# Editing an antibody Fv against a HicB-like antitoxin

The target is the HicB-like antitoxin of toxin-antitoxin system domain-containing protein.

Target sequence: MKKAFRYNIIFRPEPEGGFTAIIPSLPGCVTHGRNLLEAKRMATDAIEGYIASLEKHKEPIPNDEENFFASVEVKSIHVHG

Starting Fv, with heavy (H:) and light (L:) chains each numbered sequentially: VH: QVQLQESGPGLVKPSETLSLTCTVSGFSDPFQIIHWVRQAPGKGLEWLGVIDTSGDKEYNTPFTSRLTISVDTSKNQFSLKLSSVTAADTAVYYCARASALSFDHWGQGTLVTVSS VL: EIVLTQSPDFQSVTPKEKVTITCRASQSVENKLHWYQQKPDQSPKLLIKHASTLHSGIPSRFSGSGSGTDFTLTINSLEAEDAATYYCQQTLDEHVTFGQGTKLEIK

Co-folded model of the target and the binder:
Amino acid sequence: MKKAFRYNIIFRPEPEGGFTAIIPSLPGCVTHGRNLLEAKRMATDAIEGYIASLEKHKEPIPNDEENFFASVEVKSIHVHG
Amino acid sequence: QVQLQESGPGLVKPSETLSLTCTVSGFSDPFQIIHWVRQAPGKGLEWLGVIDTSGDKEYNTPFTSRLTISVDTSKNQFSLKLSSVTAADTAVYYCARASALSFDHWGQGTLVTVSS
Amino acid sequence: EIVLTQSPDFQSVTPKEKVTITCRASQSVENKLHWYQQKPDQSPKLLIKHASTLHSGIPSRFSGSGSGTDFTLTINSLEAEDAATYYCQQTLDEHVTFGQGTKLEIK
Repeated sequence: MKKAFRYNIIFRPEPEGGFTAIIPSLPGCVTHGRNLLEAKRMATDAIEGYIASLEKHKEPIPNDEENFFASVEVKSIHVHG
Repeated sequence: QVQLQESGPGLVKPSETLSLTCTVSGFSDPFQIIHWVRQAPGKGLEWLGVIDTSGDKEYNTPFTSRLTISVDTSKNQFSLKLSSVTAADTAVYYCARASALSFDHWGQGTLVTVSS
Repeated sequence: EIVLTQSPDFQSVTPKEKVTITCRASQSVENKLHWYQQKPDQSPKLLIKHASTLHSGIPSRFSGSGSGTDFTLTINSLEAEDAATYYCQQTLDEHVTFGQGTKLEIK
């Protein structure tokens, strides 16, 4: 059975429309889509290219399989204007 | 073993709605991107639209008023409905999974004939 | 819409010959062009991804080249089982398109 490789993606909506996709575990792996679905498709493609380059240069290949996201709410972050 | 299988009625009357289901199995990752493609007899491939397991979707422009693509994530089932069909909608309908943009897995296709 | 035009539409070929099929895009698709083989009564099968990368399990007699607007699929020593229709596909944006197809027939 082939080991699964999973990568977490942060999607940032842009003021001009569309989304920037950032893969934190792959430094510099950033792409864009005109909508969320395109951003997801382009991110998948960029990840595969990035990993192929790591393999070609015999560099360590990150894997987010054991990583997870959590969110916390922080109080008292206010800018008094 | 990765599998995609289309299912639905083979015969649909003009003006009615064509309904198909694509069942996806054998993938370890629950996140999938599924495309629908059709092929009229003796003709080429025509892309209809795409959806992912989150329900985000996009339709080919000529079909935006008649096409609905949806997903039931609990069953790994993707559905297609095409309303107001005519003889021009007679085709083999495929679902396909996208990997790095290319379609690396295809269902075997199901023929839908639009006829009285 | 990005239009893909394949050439030729049809070719009758002899085994062992080299076959070249071209695909021209109406605008640049970078390297986001893929090739599929479809045998009669079968689903399409991925051959080449990203213009030149051979898909896993595909014989090395198949190769792809090109970028931008002009792309080529080559079969270096045709075998009888290669009789099929071949399609190019672009995935530069969310609206996928296919070429019209090139049918290869064994003579």

All structures and binding outcomes here are computed predictions, not measurements.

## Step 1: H:F31R and H:D52G

The predicted affinity of the H:F31R, H:D52G variant probably sinks below that of the start. The edits put a positive charge in CDR-H1 and take a negative one out of CDR-H2. Neither Fv can be placed reliably on the target, so contacts cannot explain the difference. The start remains the working design.

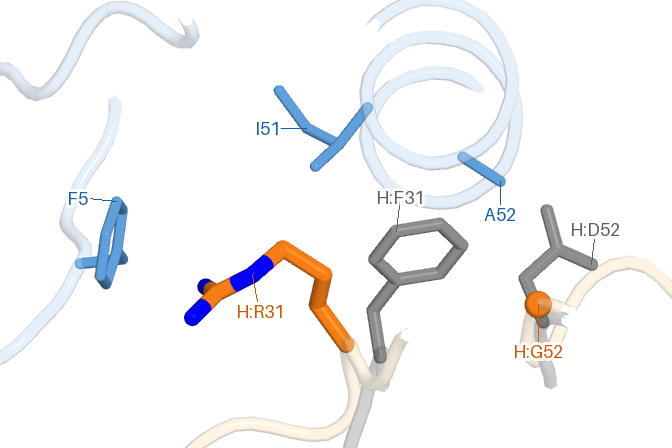
H:F31R and H:D52G, with the old binder laid onto the new pose, showing old side chains in gray, new ones in orange and target Phe5, Ile51 and Ala52 in blue. Dashes in these pictures mark polar contacts in a single prediction; only those that persist from model to model count as bonds in the text.

## Step 2: L:D93G

The L:D93G variant shows far better predicted binding. The Fv now takes up a defined position, although L:Gly93, in CDR-L3, only grazes the target's Arg34 and Arg41. The benefit may come from removing a carboxylate near the target's Glu38, or from the backbone freedom that glycine allows. This becomes the working design.

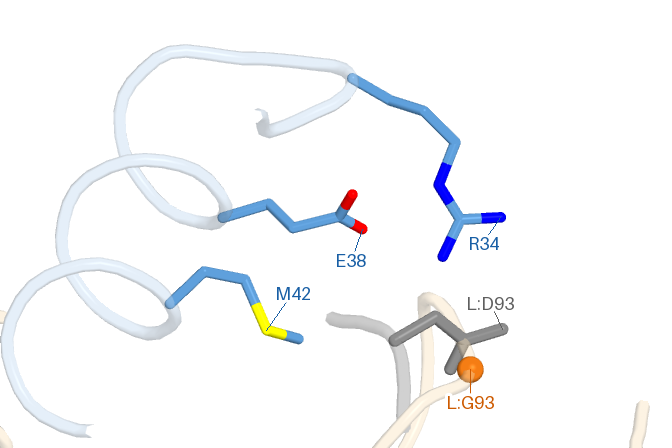
L:D93G beside target Arg34, Glu38 and Met42.

## Step 3: H:K57L and L:K32H

Two lysines change together, H:K57L and L:K32H, and the predicted outcome for binding is a steep decline. H:Lys57 in CDR-H2 only brushes the target's Leu37, whereas L:Lys32 in CDR-L1 forms a salt bridge with its Asp45. The variant has no dependable placement. Histidine, shorter and mostly neutral, would struggle to keep that bridge, but neither edit is tested alone. Both lysines stay.

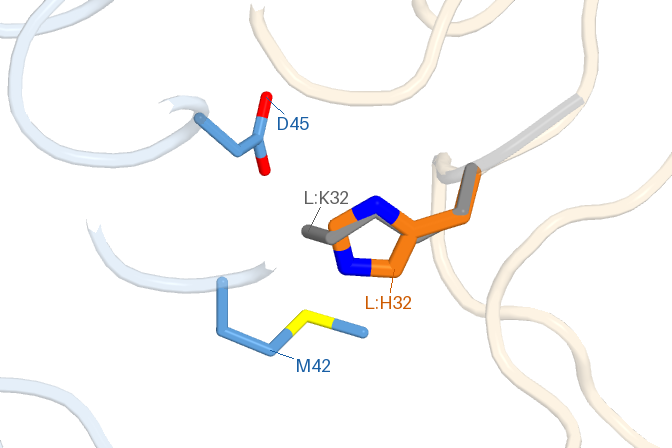
L:K32H near target Met42 and Asp45, with the variant laid onto the earlier design's pose.

## Step 4: H:E58Y

Introduced into the working design, H:E58Y produces a large loss in modelled binding. H:Glu58 in CDR-H2 makes only glancing contact with the target's Asn35 and Leu37, yet with tyrosine the docking becomes uncertain. Such light contacts do not explain the loss; perhaps the charge matters, or the ring does not fit. The glutamate stays.

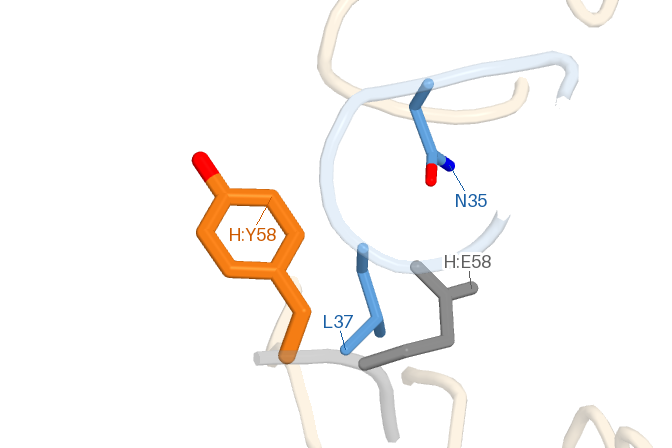
H:E58Y beside target Asn35 and Leu37.

## Step 5: H:L101Q

The H:L101Q variant's computed affinity probably falls far below the working design's. H:Leu101 in CDR-H3 lies against the target's Arg41, Met42 and Asp45, and with glutamine no convincing complex emerges. Methionine and the aliphatic stretch of arginine offer a greasy surface, which likely suits leucine better than a polar amide. The edit is dropped.

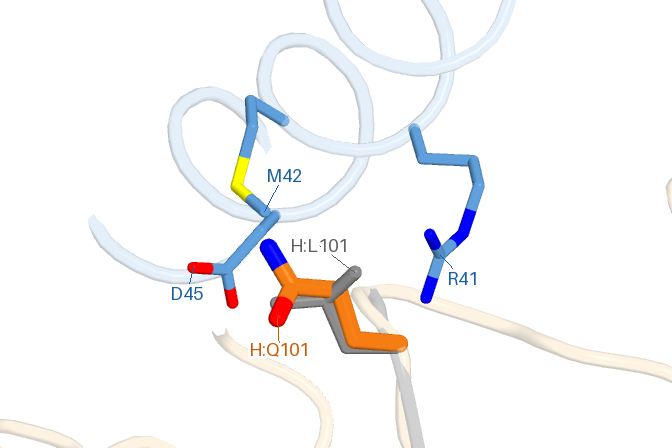
H:L101Q with target Arg41, Met42 and Asp45, the variant laid onto the earlier design's pose.

## Step 6: H:S99R and L:T91F

The variant carrying H:S99R and L:T91F shows much poorer predicted binding. H:Ser99 in CDR-H3 just reaches the target's Glu48, and L:Thr91 in CDR-L3 skims its Arg41 and Met42. With both enlarged, the Fv loses its defined position. Crowding is a plausible cause, though it cannot be assigned to either site. Neither edit is kept.

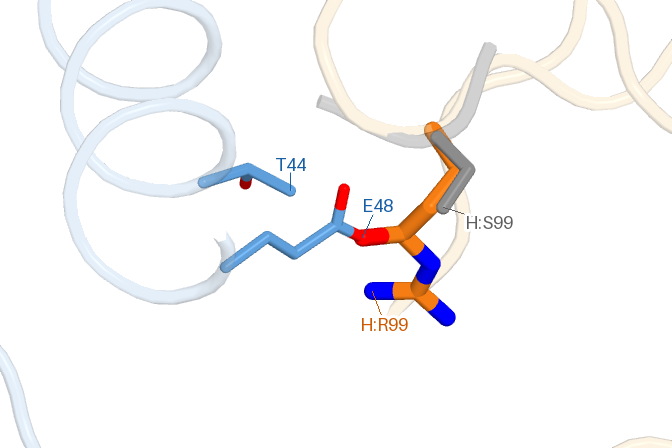
H:S99R beside target Thr44 and Glu48.

## Step 7: H:F31D

The next edit is H:F31D, and the expected outcome for binding is a decline. H:Phe31 in CDR-H1 rests on the target's Lys40, while the aspartate finds no lasting partner. Elsewhere, H:Ala100 gains packing against the target's Thr44, but H:Asp56 loses its salt bridge to Lys40. An acid near a lysine looks attractive, yet this position seems better served by a ring against the lysine's methylenes. Phenylalanine stays.

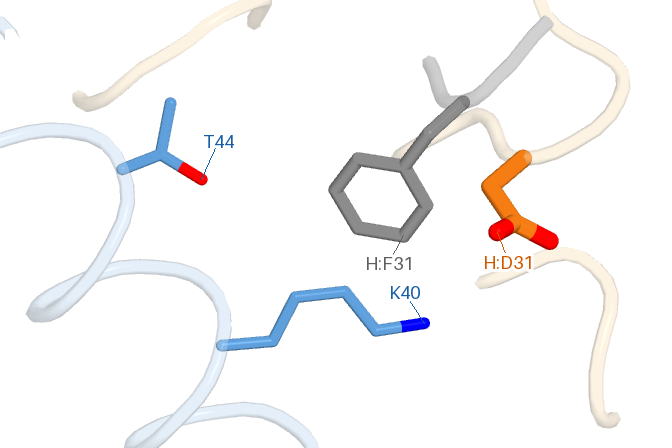
H:F31D beside target Lys40 and Thr44.

## Step 8: L:E94L

Introduced into the working design, L:E94L produces a gain in predicted binding. L:Glu94 in CDR-L3 leans on the target's Arg34, and the leucine settles against its Glu38 instead. A neutral side chain can presumably cover the carbons of Glu38 without the repulsion another glutamate would meet. The edit is carried forward alongside L:D93G.

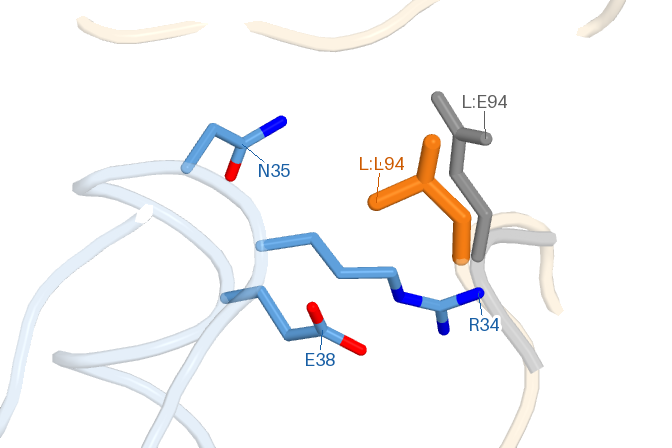
L:E94L with target Arg34, Asn35 and Glu38.

## Step 9: H:E58Y

With L:Leu94 now in place, the H:E58Y variant's predicted affinity probably sinks far below the working design's. As before, the glutamate only grazes the target's Asn35 and Leu37, and the tyrosine variant has no reliable docking. Whatever disfavors tyrosine here, the light-chain edit does not relieve it, and H:Glu58 is retained.

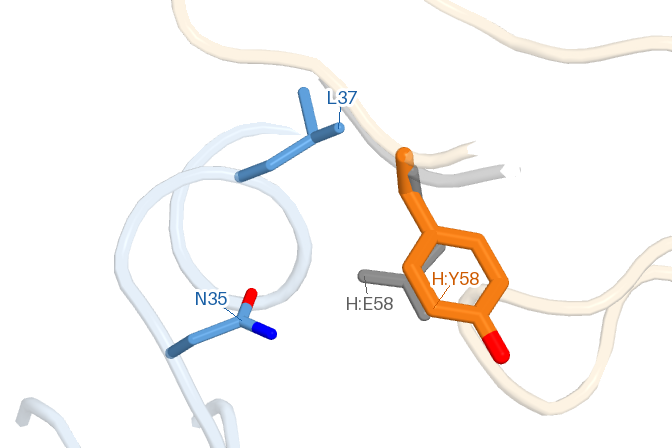
H:E58Y with target Asn35 and Leu37.

## Step 10: H:D52F and H:A100G

The H:D52F, H:A100G variant shows far poorer modelled binding. H:Asp52 sits against the target's Leu37 and forms a salt bridge with its Lys40, while H:Ala100 nestles against its Asp45 and Glu48. The variant cannot be placed with confidence. One edit trades a charge partner for bulk, and the other removes a methyl group and may loosen CDR-H3. Either could be responsible, and both are dropped.

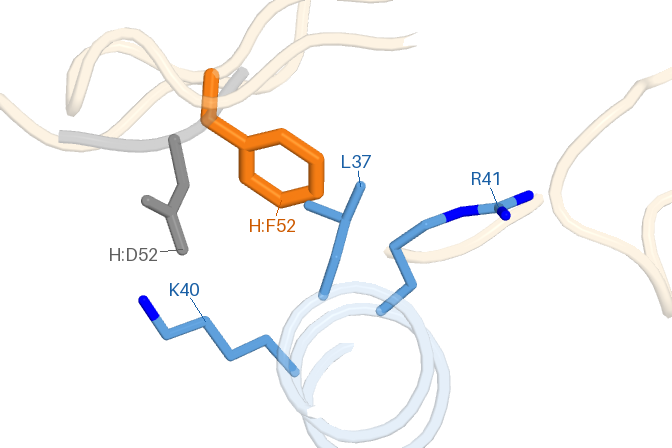
H:D52F beside target Leu37, Lys40 and Arg41.

## Step 11: H:F31Y

The binder receives H:F31Y, and the predicted outcome for binding is essentially no change. Tyrosine lies against the target's Lys40 just as phenylalanine does. Read with the aspartate result, this suggests that the ring does the work and the hydroxyl adds little. The working design keeps phenylalanine at this step.

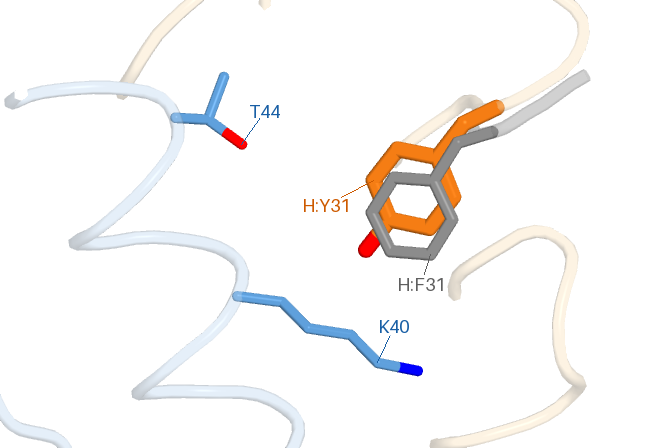
H:F31Y beside target Lys40 and Thr44.

## Step 12: H:D52G

Introduced alone, H:D52G produces a large loss in computed binding. Glycine has no side chain to rest on the target's Leu37 or pair with its Lys40, and the complex becomes ill defined. Since no bulk is added, the likeliest reading is that the aspartate's own contacts matter. H:Asp52 stays.

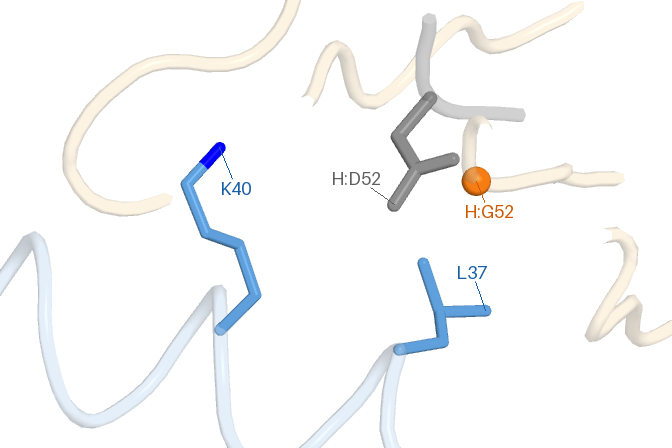
H:D52G beside target Leu37 and Lys40.

## Step 13: H:D56Y and H:E58F

With H:D56Y and H:E58F together, predicted affinity probably drops far below the working design's. Aromatic rings replace H:Asp56, which forms a salt bridge with the target's Lys40, and H:Glu58, which brushes its Asn35 and Leu37. No trustworthy placement remains. Losing acidic charge from CDR-H2 may be the cause, but a ring at position 58 is already costly alone, so the share of H:D56Y is unknown. Neither edit is kept.

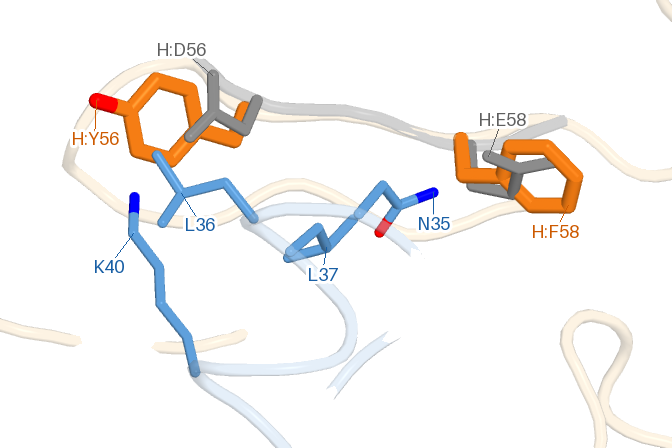
H:D56Y and H:E58F with target Asn35, Leu36, Leu37 and Lys40, the variant laid onto the earlier design's pose.

## Step 14: H:F31Y and L:H95P

The variant combining H:F31Y and L:H95P shows better predicted binding. H:Tyr31 keeps the ring contact with the target's Lys40, and neither L:His95 nor L:Pro95 touches the target consistently. The differences lie elsewhere: H:Ser54 gains a hydrogen bond to the target's Lys40, H:Glu58 a salt bridge to its Arg34, and L:Thr91 a backbone hydrogen bond to its Arg41. Meanwhile, L:His50 stops packing against the target's Asp45.

Because H:F31Y alone is neutral on the same background, the gain seems to need the proline, by itself or together with the tyrosine. Proline may stiffen CDR-L3 and adjust how the Fv sits. Both edits are carried forward.

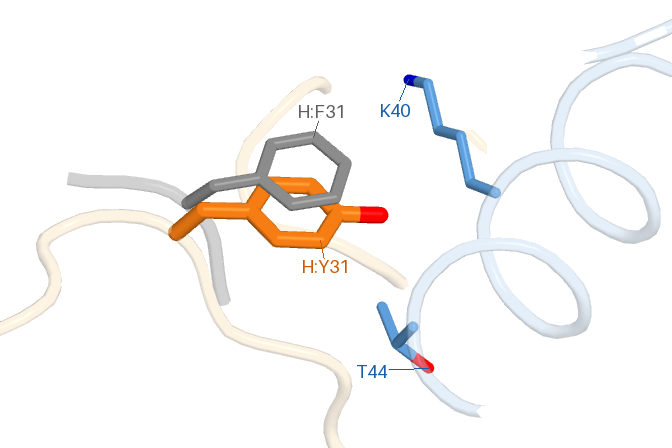
H:F31Y with target Lys40 and Thr44.

## Step 15: H:A98E and H:A100P

CDR-H3 takes H:A98E and H:A100P, and the modelled outcome for binding is about level. Where H:Ala98 has no persistent contact, the glutamate lies along the target's Arg41 and forms a salt bridge with it. H:Pro100 keeps alanine's contacts with the target's Asp45 and Glu48 and adds Thr44.

In exchange, H:Ile33 and L:Lys32 lose their packing against the target's Arg41 and Asp45, respectively, and L:Lys49 loses its salt bridge to Glu48. The gains and losses appear to cancel, and the working design is unchanged.

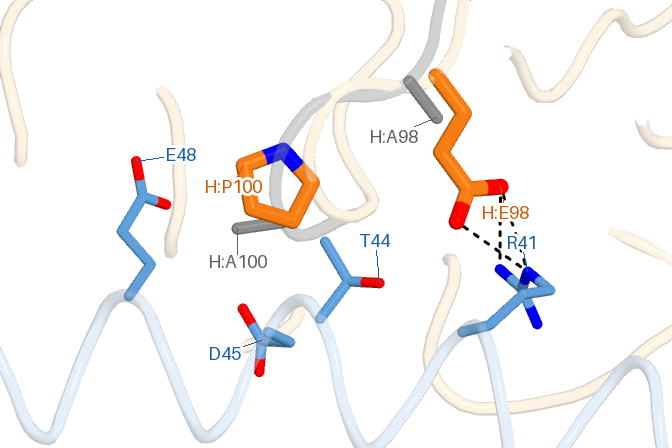
H:A98E and H:A100P with target Arg41, Thr44, Asp45 and Glu48.

## The final design: H:F31Y, L:D93G, L:E94L and L:H95P

The best design overall is the one from step 14. It is predicted to bind far better than the start, with moderate confidence in the modelled interface.

Final sequence: VH: QVQLQESGPGLVKPSETLSLTCTVSGFSDPYQIIHWVRQAPGKGLEWLGVIDTSGDKEYNTPFTSRLTISVDTSKNQFSLKLSSVTAADTAVYYCARASALSFDHWGQGTLVTVSS VL: EIVLTQSPDFQSVTPKEKVTITCRASQSVENKLHWYQQKPDQSPKLLIKHASTLHSGIPSRFSGSGSGTDFTLTINSLEAEDAATYYCQQTLGLPVTFGQGTKLEIK

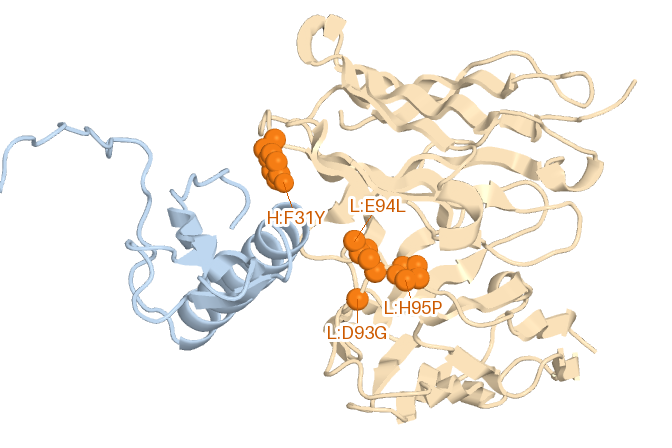
The whole final complex, with the target pale blue, the binder pale orange and side chains that differ from the start as orange spheres.

## What this target wants from a binder

The predictions favor a binder that matches the charges along the target's helix from Leu36 to Glu48 and the loop just before it. At the basic end they favor an acidic CDR-H2: H:Asp52 and H:Asp56 pair with the target's Lys40 and cover its Leu37, H:Ser54 adds a hydrogen bond, and H:Glu58 reaches its Arg34. At the acidic end, L:Lys32 and L:His50 meet the target's Asp45, and the framework residue L:Lys49 meets its Glu48.

Nonpolar packing complements these charges. The models favor an aromatic ring at H:31 against the target's Lys40 and leucine at H:101 over its Arg41 and Met42, with H:Ile33 and the compact H:Ala100 also resting on the helix. In CDR-L3 they favor glycine at L:93 and leucine at L:94 over acids, and proline at L:95, at least alongside H:Tyr31.

The predictions argue against stripping acids from CDR-H2, putting aspartate at H:31 or glutamine at H:101, and enlarging H:Ser99 and L:Thr91 together. A lightly touching position is not necessarily free to change, and a new salt bridge may bring nothing if existing contacts give way.